# Minibinder mutants against Replication factor A protein 3

The target is Replication factor A protein 3 from Gigasporaceae, possibly a single domain of it.

Target sequence: MSSENPRSPRINSALRAKYRGETVRLIGKVLEASSKTAKLEASDKGQVQVVLKPGLDEPLNPESYIEVIGRVNDDLSIKEYNHLAIRDPFDLEAYDLAVQLWQRYPNIF

Starting binder: SLSKKYKKTFERLDKLFDKLAKTDKKKYEKALKKLKKKVDRFRNEQGDRTLNSKEIKKLFKILEEFIEEVEQ

Backbone model:
């Protein structure tokens, strides 16, 4: 587990294929959730399936925003290591531009 | 909207670097190093926190000011 790597790349749904097998950070809006899985709308509006870590007592709330840190599986789902609730108003579209900056200029961002 | 403003800033940055890379390689590399220093300072101040909307706004302000500095 690479929880000691604070610089895991920030990605959107389309970038998952590039980062198979790697630990990533993805912010999304919860569309639906159970105790075992969640479906998120990522910053590029793509849907991402997340395999939640065990021990979650209650499902994530639909329409809430979370940041997931996890490993991208071969099927492009993300195995959750941790998640963080985002409580402030959040602009996914602006976040996607930041993701694109990181990808466009990887030696700067 | 803020997203339209940020997209315009991003496009200006792309155009600036594309122009410099084609016309003045030394100025291009100097500009890259200058921007990297500004972004590194931003990242160090940010630390490991989630990149919230306030931090995104700060980032794009840094880009805007950098573009103006280089275009002068």
């Amino acid at each position: 587990m690479s929880s000691e790597n604070p610089r895991s790349p920030r990605i959107n749904s389309a970038l998952r294929a590039k980062y198979r097998g790697e630990t990533v950070r993805l912010i999304g809006k919860v569309l639906e959730a159970s105790s075992k899985t969640a479906k998120l709308e990522a910053s590029d509006k793509g849907q991402v399936q997340v395999v939640l870590k065990p021990g979650l007592d209650e499902p994530l709330n639909p329409e809430s925003y979370i940041e997931v840190i996890g490993r991208v599986n071969d099927d492009l789902s993300i195995k959750e290591y941790n998640h963080l609730a985002i409580r402030d108003p959040f602009d996914l579209e602006a976040y996607d531009l930041a993701v694109q900056l990181w990808q466009r200029y990887p030696n700067i961002f | 909207s803020l997203s339209k403003k940020y997209k315009k800033t991003f496009e200006r940055l792309d155009k600036l670097f594309d122009k410099l890379a084609k016309t003045d390689k030394k100025k291009y590399e100097k500009a890259l190093k200058k921007l990297k220093k500004k972004v590194d300072r931003f990242r160090n101040e940010q630390g490991d926190r989630t990149l919230n909307s306030k931090e995104i706004k700060k980032l794009f302000k840094i880009l805007e000011e950098f573009i103006e500095e280089v275009e002068q």

All structures and effects on binding here are computed predictions, not measurements.

## 1. L35F

In the starting binder, the first baseline, Leu35 of helix 2 rests against target Ile108. With L35F in place, the binder is predicted to underperform the baseline by a wide margin, so leucine stays. Phe35 only grazes target Ile108 and Phe109, the pose shifts, and helix 1 loses contacts with target Arg104 and Tyr105. The ring is probably too bulky here.

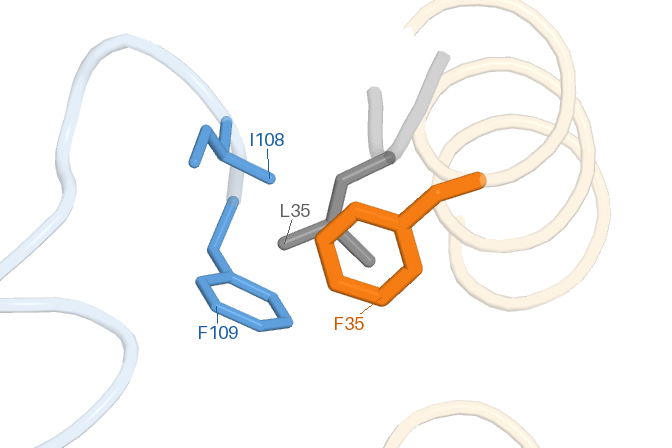
L35F beside target Ile108 and Phe109, with the old side chain gray, the new one orange and target residues blue. In every panel, a dashed line is a polar contact in that particular model; the text follows the consensus of the predictions, so the two can differ.

## 2. R49Y

Arg49, in the binder's loop, only brushes target Arg10 and Arg25. Basically, R49Y leaves predicted binding where it is, and it is not kept. Tyr49 hydrogen-bonds to target Arg10 through its backbone, while binder Thr50 loses some packing. The side chain at position 49 seems to matter little.

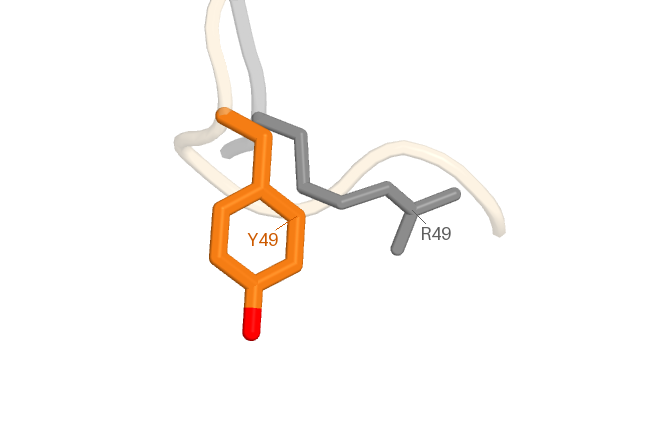
R49Y, with no target residue close enough to draw.

## 3. F10L and S53D

Binder Phe10 in helix 1 lies against target Gln100, Leu101 and Arg104, while Ser53 in helix 3 skims target Pro89, Phe90 and Asp91. Predicted affinity for this mutant declines from the baseline, and both mutations are dropped. Leu10 no longer reaches target Gln100, and Asp53 meets target Phe90 and hydrogen-bonds to the Asp91 backbone. Losing the ring may outweigh these gains, but neither mutation is tested alone.

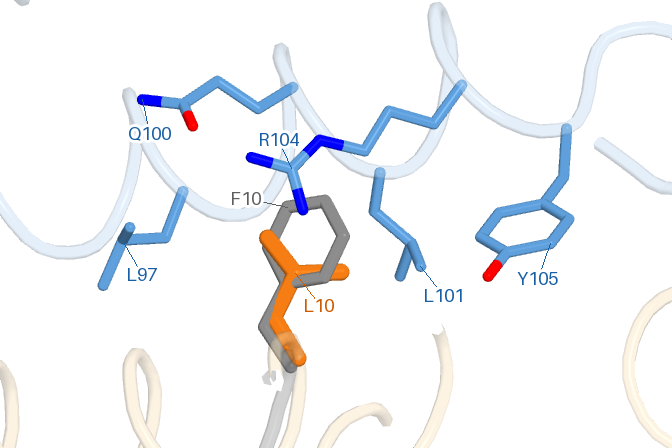
F10L among target Leu97, Gln100, Leu101, Arg104 and Tyr105.

## 4. Q46L

Gln46, at the end of binder helix 2, has no lasting contact with the target. For Q46L, the model expects binding to rise, and this mutant becomes the baseline. Leu46 lies against target Arg10, which also gains a hydrogen bond to the backbone of binder Gly47. Leucine plausibly covers the arginine's nonpolar stem and steadies it beside the loop.

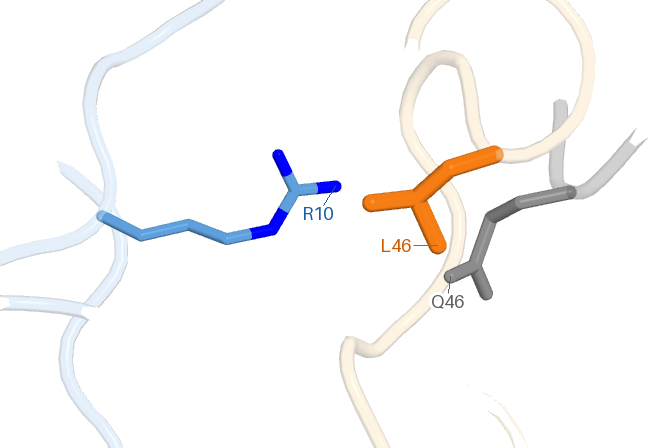
Q46L next to target Arg10.

## 5. D14I

Asp14 in binder helix 1 forms a salt bridge with target Arg104 and a hydrogen bond with Tyr105. Carrying D14I, the binder is expected to attach about as firmly, so aspartate stays. Ile14 trades both polar links for packing against target Arg104, and binder Leu46 and Gly47 let go of target Arg10. The aspartate's links may add little because water competes for them.

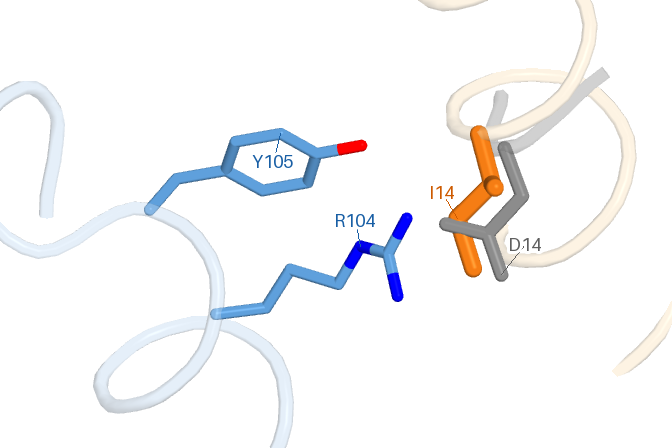
D14I with target Arg104 and Tyr105.

## 6. L13F

Leu13 in binder helix 1 touches target Tyr105. Versus the baseline, L13F is predicted to bind better, and it is carried forward. Phe13 keeps that contact and also reaches target Phe109, while binder Leu32, Leu59 and Phe60 gain packing. The larger ring likely fills space among the aromatic residues of the target's C-terminal tail.

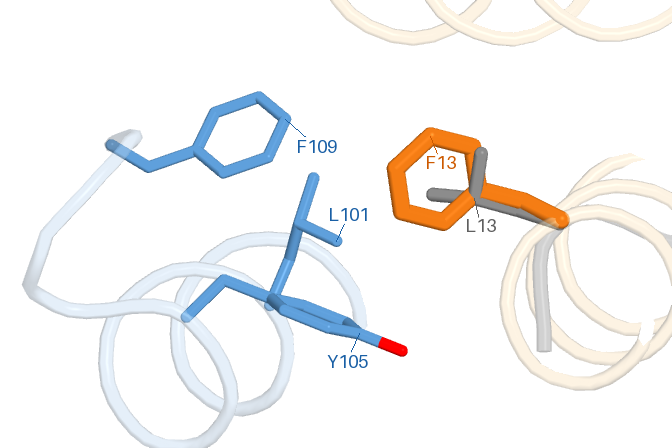
L13F near target Leu101, Tyr105 and Phe109.

## 7. S3A

Ser3, early in binder helix 1, hydrogen-bonds to target Asp91 and touches Glu93. With S3A in place, the binder is predicted to match the baseline, which is retained. Ala3 sits against target Glu93 and Ala94 without the hydrogen bond, suggesting that the bond is dispensable.

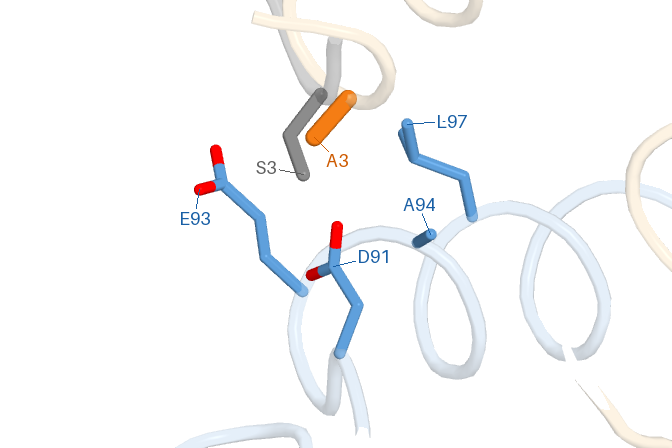
S3A with target Asp91, Glu93, Ala94 and Leu97.

## 8. S3N

Binder Ser3, again contacting target Asp91 and Glu93, now becomes asparagine. Basically, S3N moves computed binding neither way, so serine remains. Asn3 hydrogen-bonds to both acidic residues and touches target Ala94. Since neither removing nor adding hydrogen bonds registers, this position is probably peripheral.

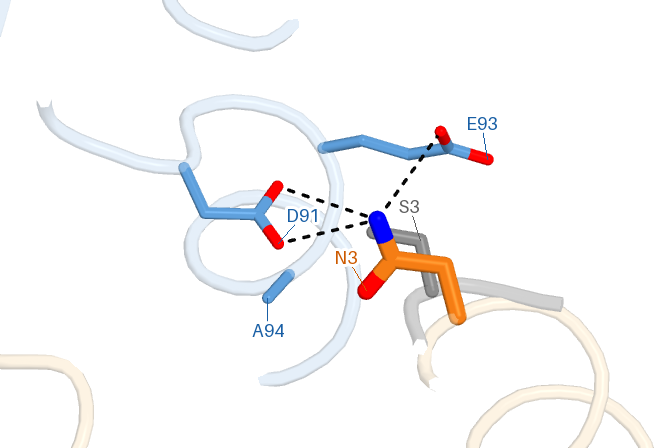
S3N beside target Asp91, Glu93 and Ala94.

## 9. F60I

Phe60 in binder helix 3 leans on target Leu97. Predicted affinity for F60I shows a decline from the baseline, and the mutant is set aside. Ile60 makes no consistent target contact, apparently because it is too short to reach across.

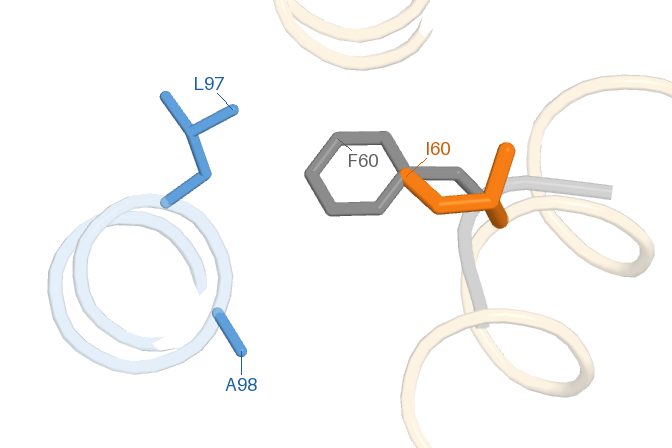
F60I opposite target Leu97 and Ala98.

## 10. T50K

Thr50 in the binder's loop hydrogen-bonds to target Glu67 and nestles against it and Ile86. For T50K, the model expects binding to fall sharply, leaving the baseline unchanged. Lys50 hydrogen-bonds to the backbone of target Ala85 instead of pairing with Glu67, and the threonine's packing is gone. A long, charged side chain seems ill suited to this partly nonpolar site.

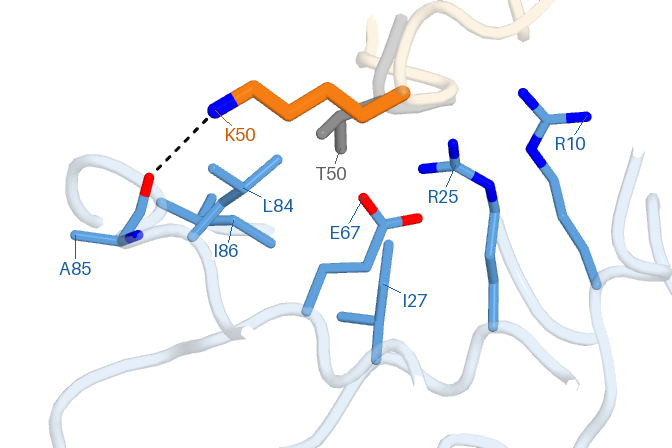
T50K among target Arg10, Arg25, Ile27, Glu67, Leu84, Ala85 and Ile86.

## 11. F17M

Phe17 in binder helix 1 contacts target Tyr105 and Ile108. Carrying F17M, the binder is expected to attach with similar firmness, and the mutation is not adopted. Met17 retains only target Tyr105, and binder Leu32 and Arg43 also lose touch with Ile108. The contacts do not explain why these losses cost so little.

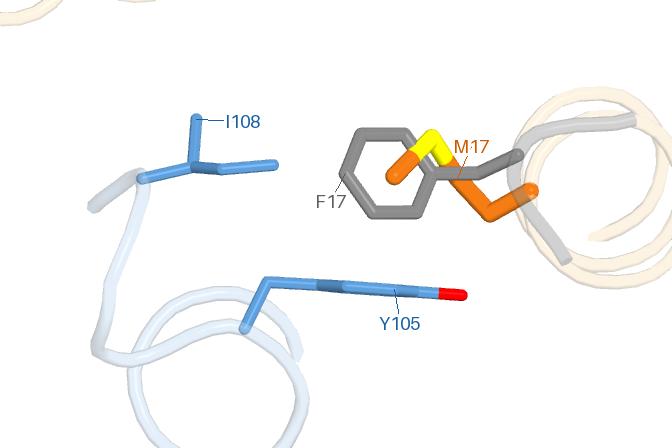
F17M with target Tyr105 and Ile108.

## 12. R43Y and T50I

Binder Arg43 in helix 2 hydrogen-bonds to the backbone of target Ile108, while binder Thr50 engages target Glu67 and Ile86. Versus the baseline, the double mutant is predicted to bind better, and it takes over. Tyr43 touches target Met1, and Ile50 settles against target Leu84 and Ile86. New salt bridges join binder Asp48 to target Arg7 and Arg25, and binder Lys7 to target Glu93. Better nonpolar packing and the removal of a positive charge near target Arg7 could both help, but their shares cannot be separated.

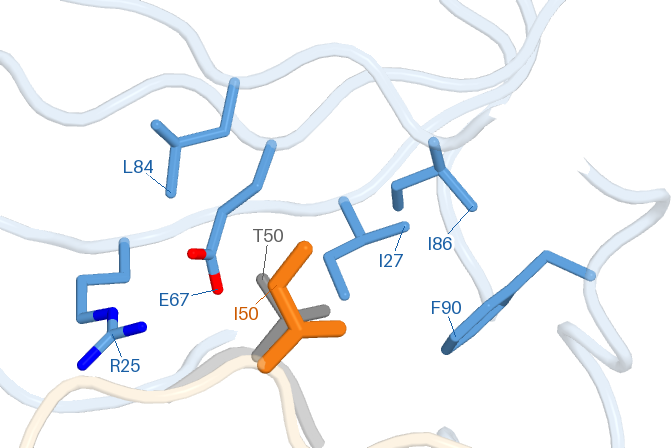
T50I among target Arg25, Ile27, Glu67, Leu84, Ile86 and Phe90.

## 13. D14E

Binder Asp14 still pairs with target Arg104 and hydrogen-bonds to Tyr105. With D14E in place, modelled binding appears to match the baseline, so aspartate is kept. Glu14 simply rests against target Tyr105. As with isoleucine, the polar links look expendable.

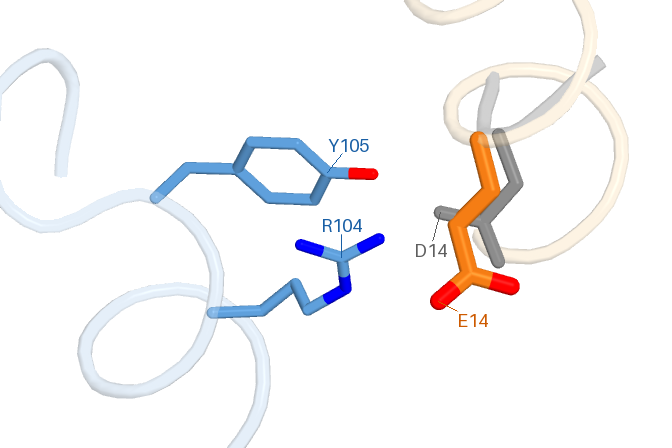
D14E beside target Arg104 and Tyr105.

## 14. N52P

Asn52, in the binder's loop just before helix 3, makes only glancing contact with target Phe90. Basically, N52P pushes predicted binding far downward, and it is discarded. Pro52 touches the target just as lightly, but binder Gly47 loses its bond to target Arg10, and binder Lys7 its salt bridge. Proline restricts the backbone and lacks an amide hydrogen, so it may distort the loop.

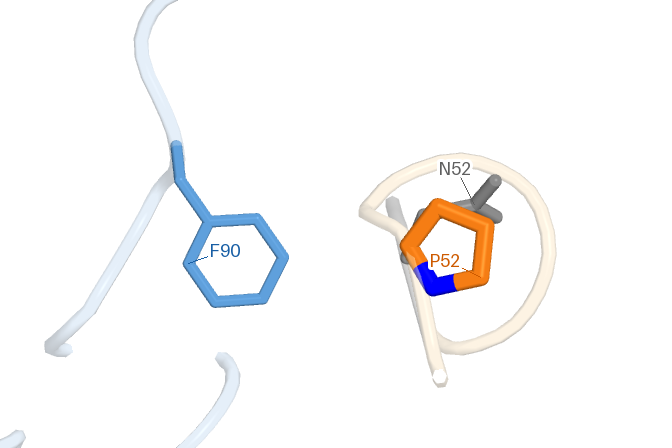
N52P near target Phe90.

## 15. I50W

Binder Ile50 sits against target Leu84 and Ile86. Predicted affinity for I50W drops steeply from the baseline, and isoleucine stays. Trp50 keeps both partners and adds target Phe90, yet distant binder Lys7 loses target Glu93 and Leu97. The large indole may change how the whole binder seats.

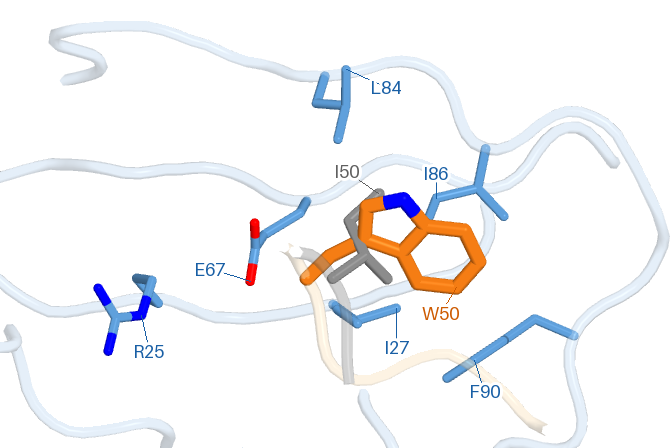
I50W among target Arg25, Ile27, Glu67, Leu84, Ile86 and Phe90.

## 16. L51Q and N52Q

In the binder's loop, Leu51 lies against target Arg10 and Tyr95, and Asn52 skims target Phe90. For this pair, the model expects binding to fall a long way, and neither mutation is kept. Gln51 turns to target Glu67 and Ile86, Gln52 hardly meets the target, and binder Gly47 and Arg49 lose their backbone bonds to target Arg10. Loss of a hydrophobic anchor is a plausible cause, although N52Q may contribute.

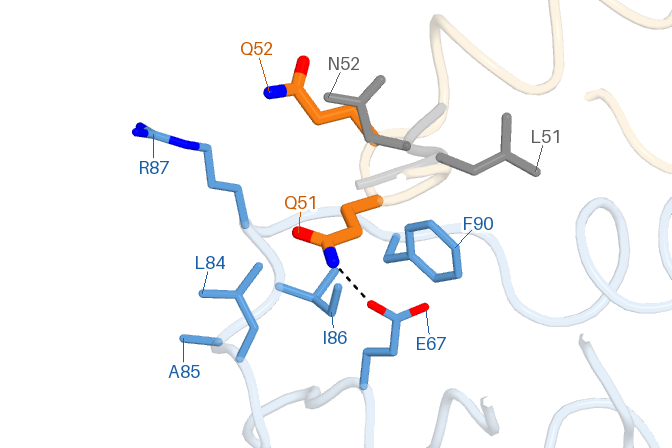
L51Q and N52Q, with the old binder laid onto the new pose, near target Glu67, Leu84, Ala85, Ile86, Arg87 and Phe90.

## What the target wants

The best design carries L13F, R43Y, Q46L and T50I. It is predicted to bind far better than the start, with a confidently modelled interface.

Final binder: SLSKKYKKTFERFDKLFDKLAKTDKKKYEKALKKLKKKVDRFYNELGDRILNSKEIKKLFKILEEFIEEVEQ

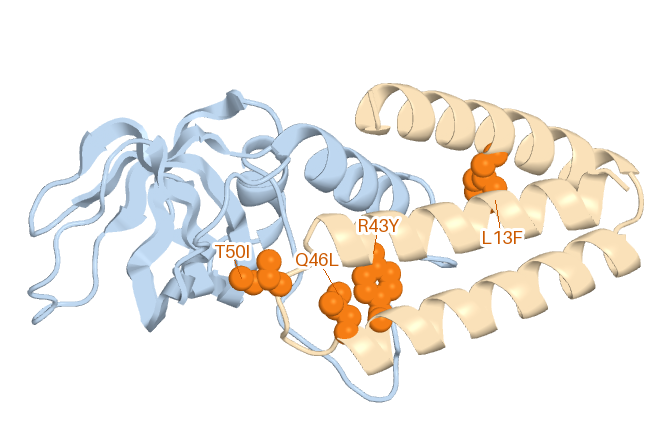
The final complex, with the target pale blue, the binder pale orange and side chains that differ from the start as orange spheres.

The predictions favor a hydrophobic binder face against target Leu97, Leu101, Tyr105, Ile108 and Phe109. Phenylalanine suits binder positions 13 and 60, and possibly 10, whereas position 35 prefers leucine to phenylalanine and position 17 tolerates methionine.

They also favor nonpolar anchors in and beside the binder's loop: leucine at 46 and probably 51 against target Arg10, and a compact, uncharged residue such as isoleucine at 50 against target Leu84 and Ile86. Binder positions 3, 14 and 49 are indifferent to the substitutions tried. The predictions argue against lysine or tryptophan at 50, proline at 52, and paired glutamines at 51 and 52.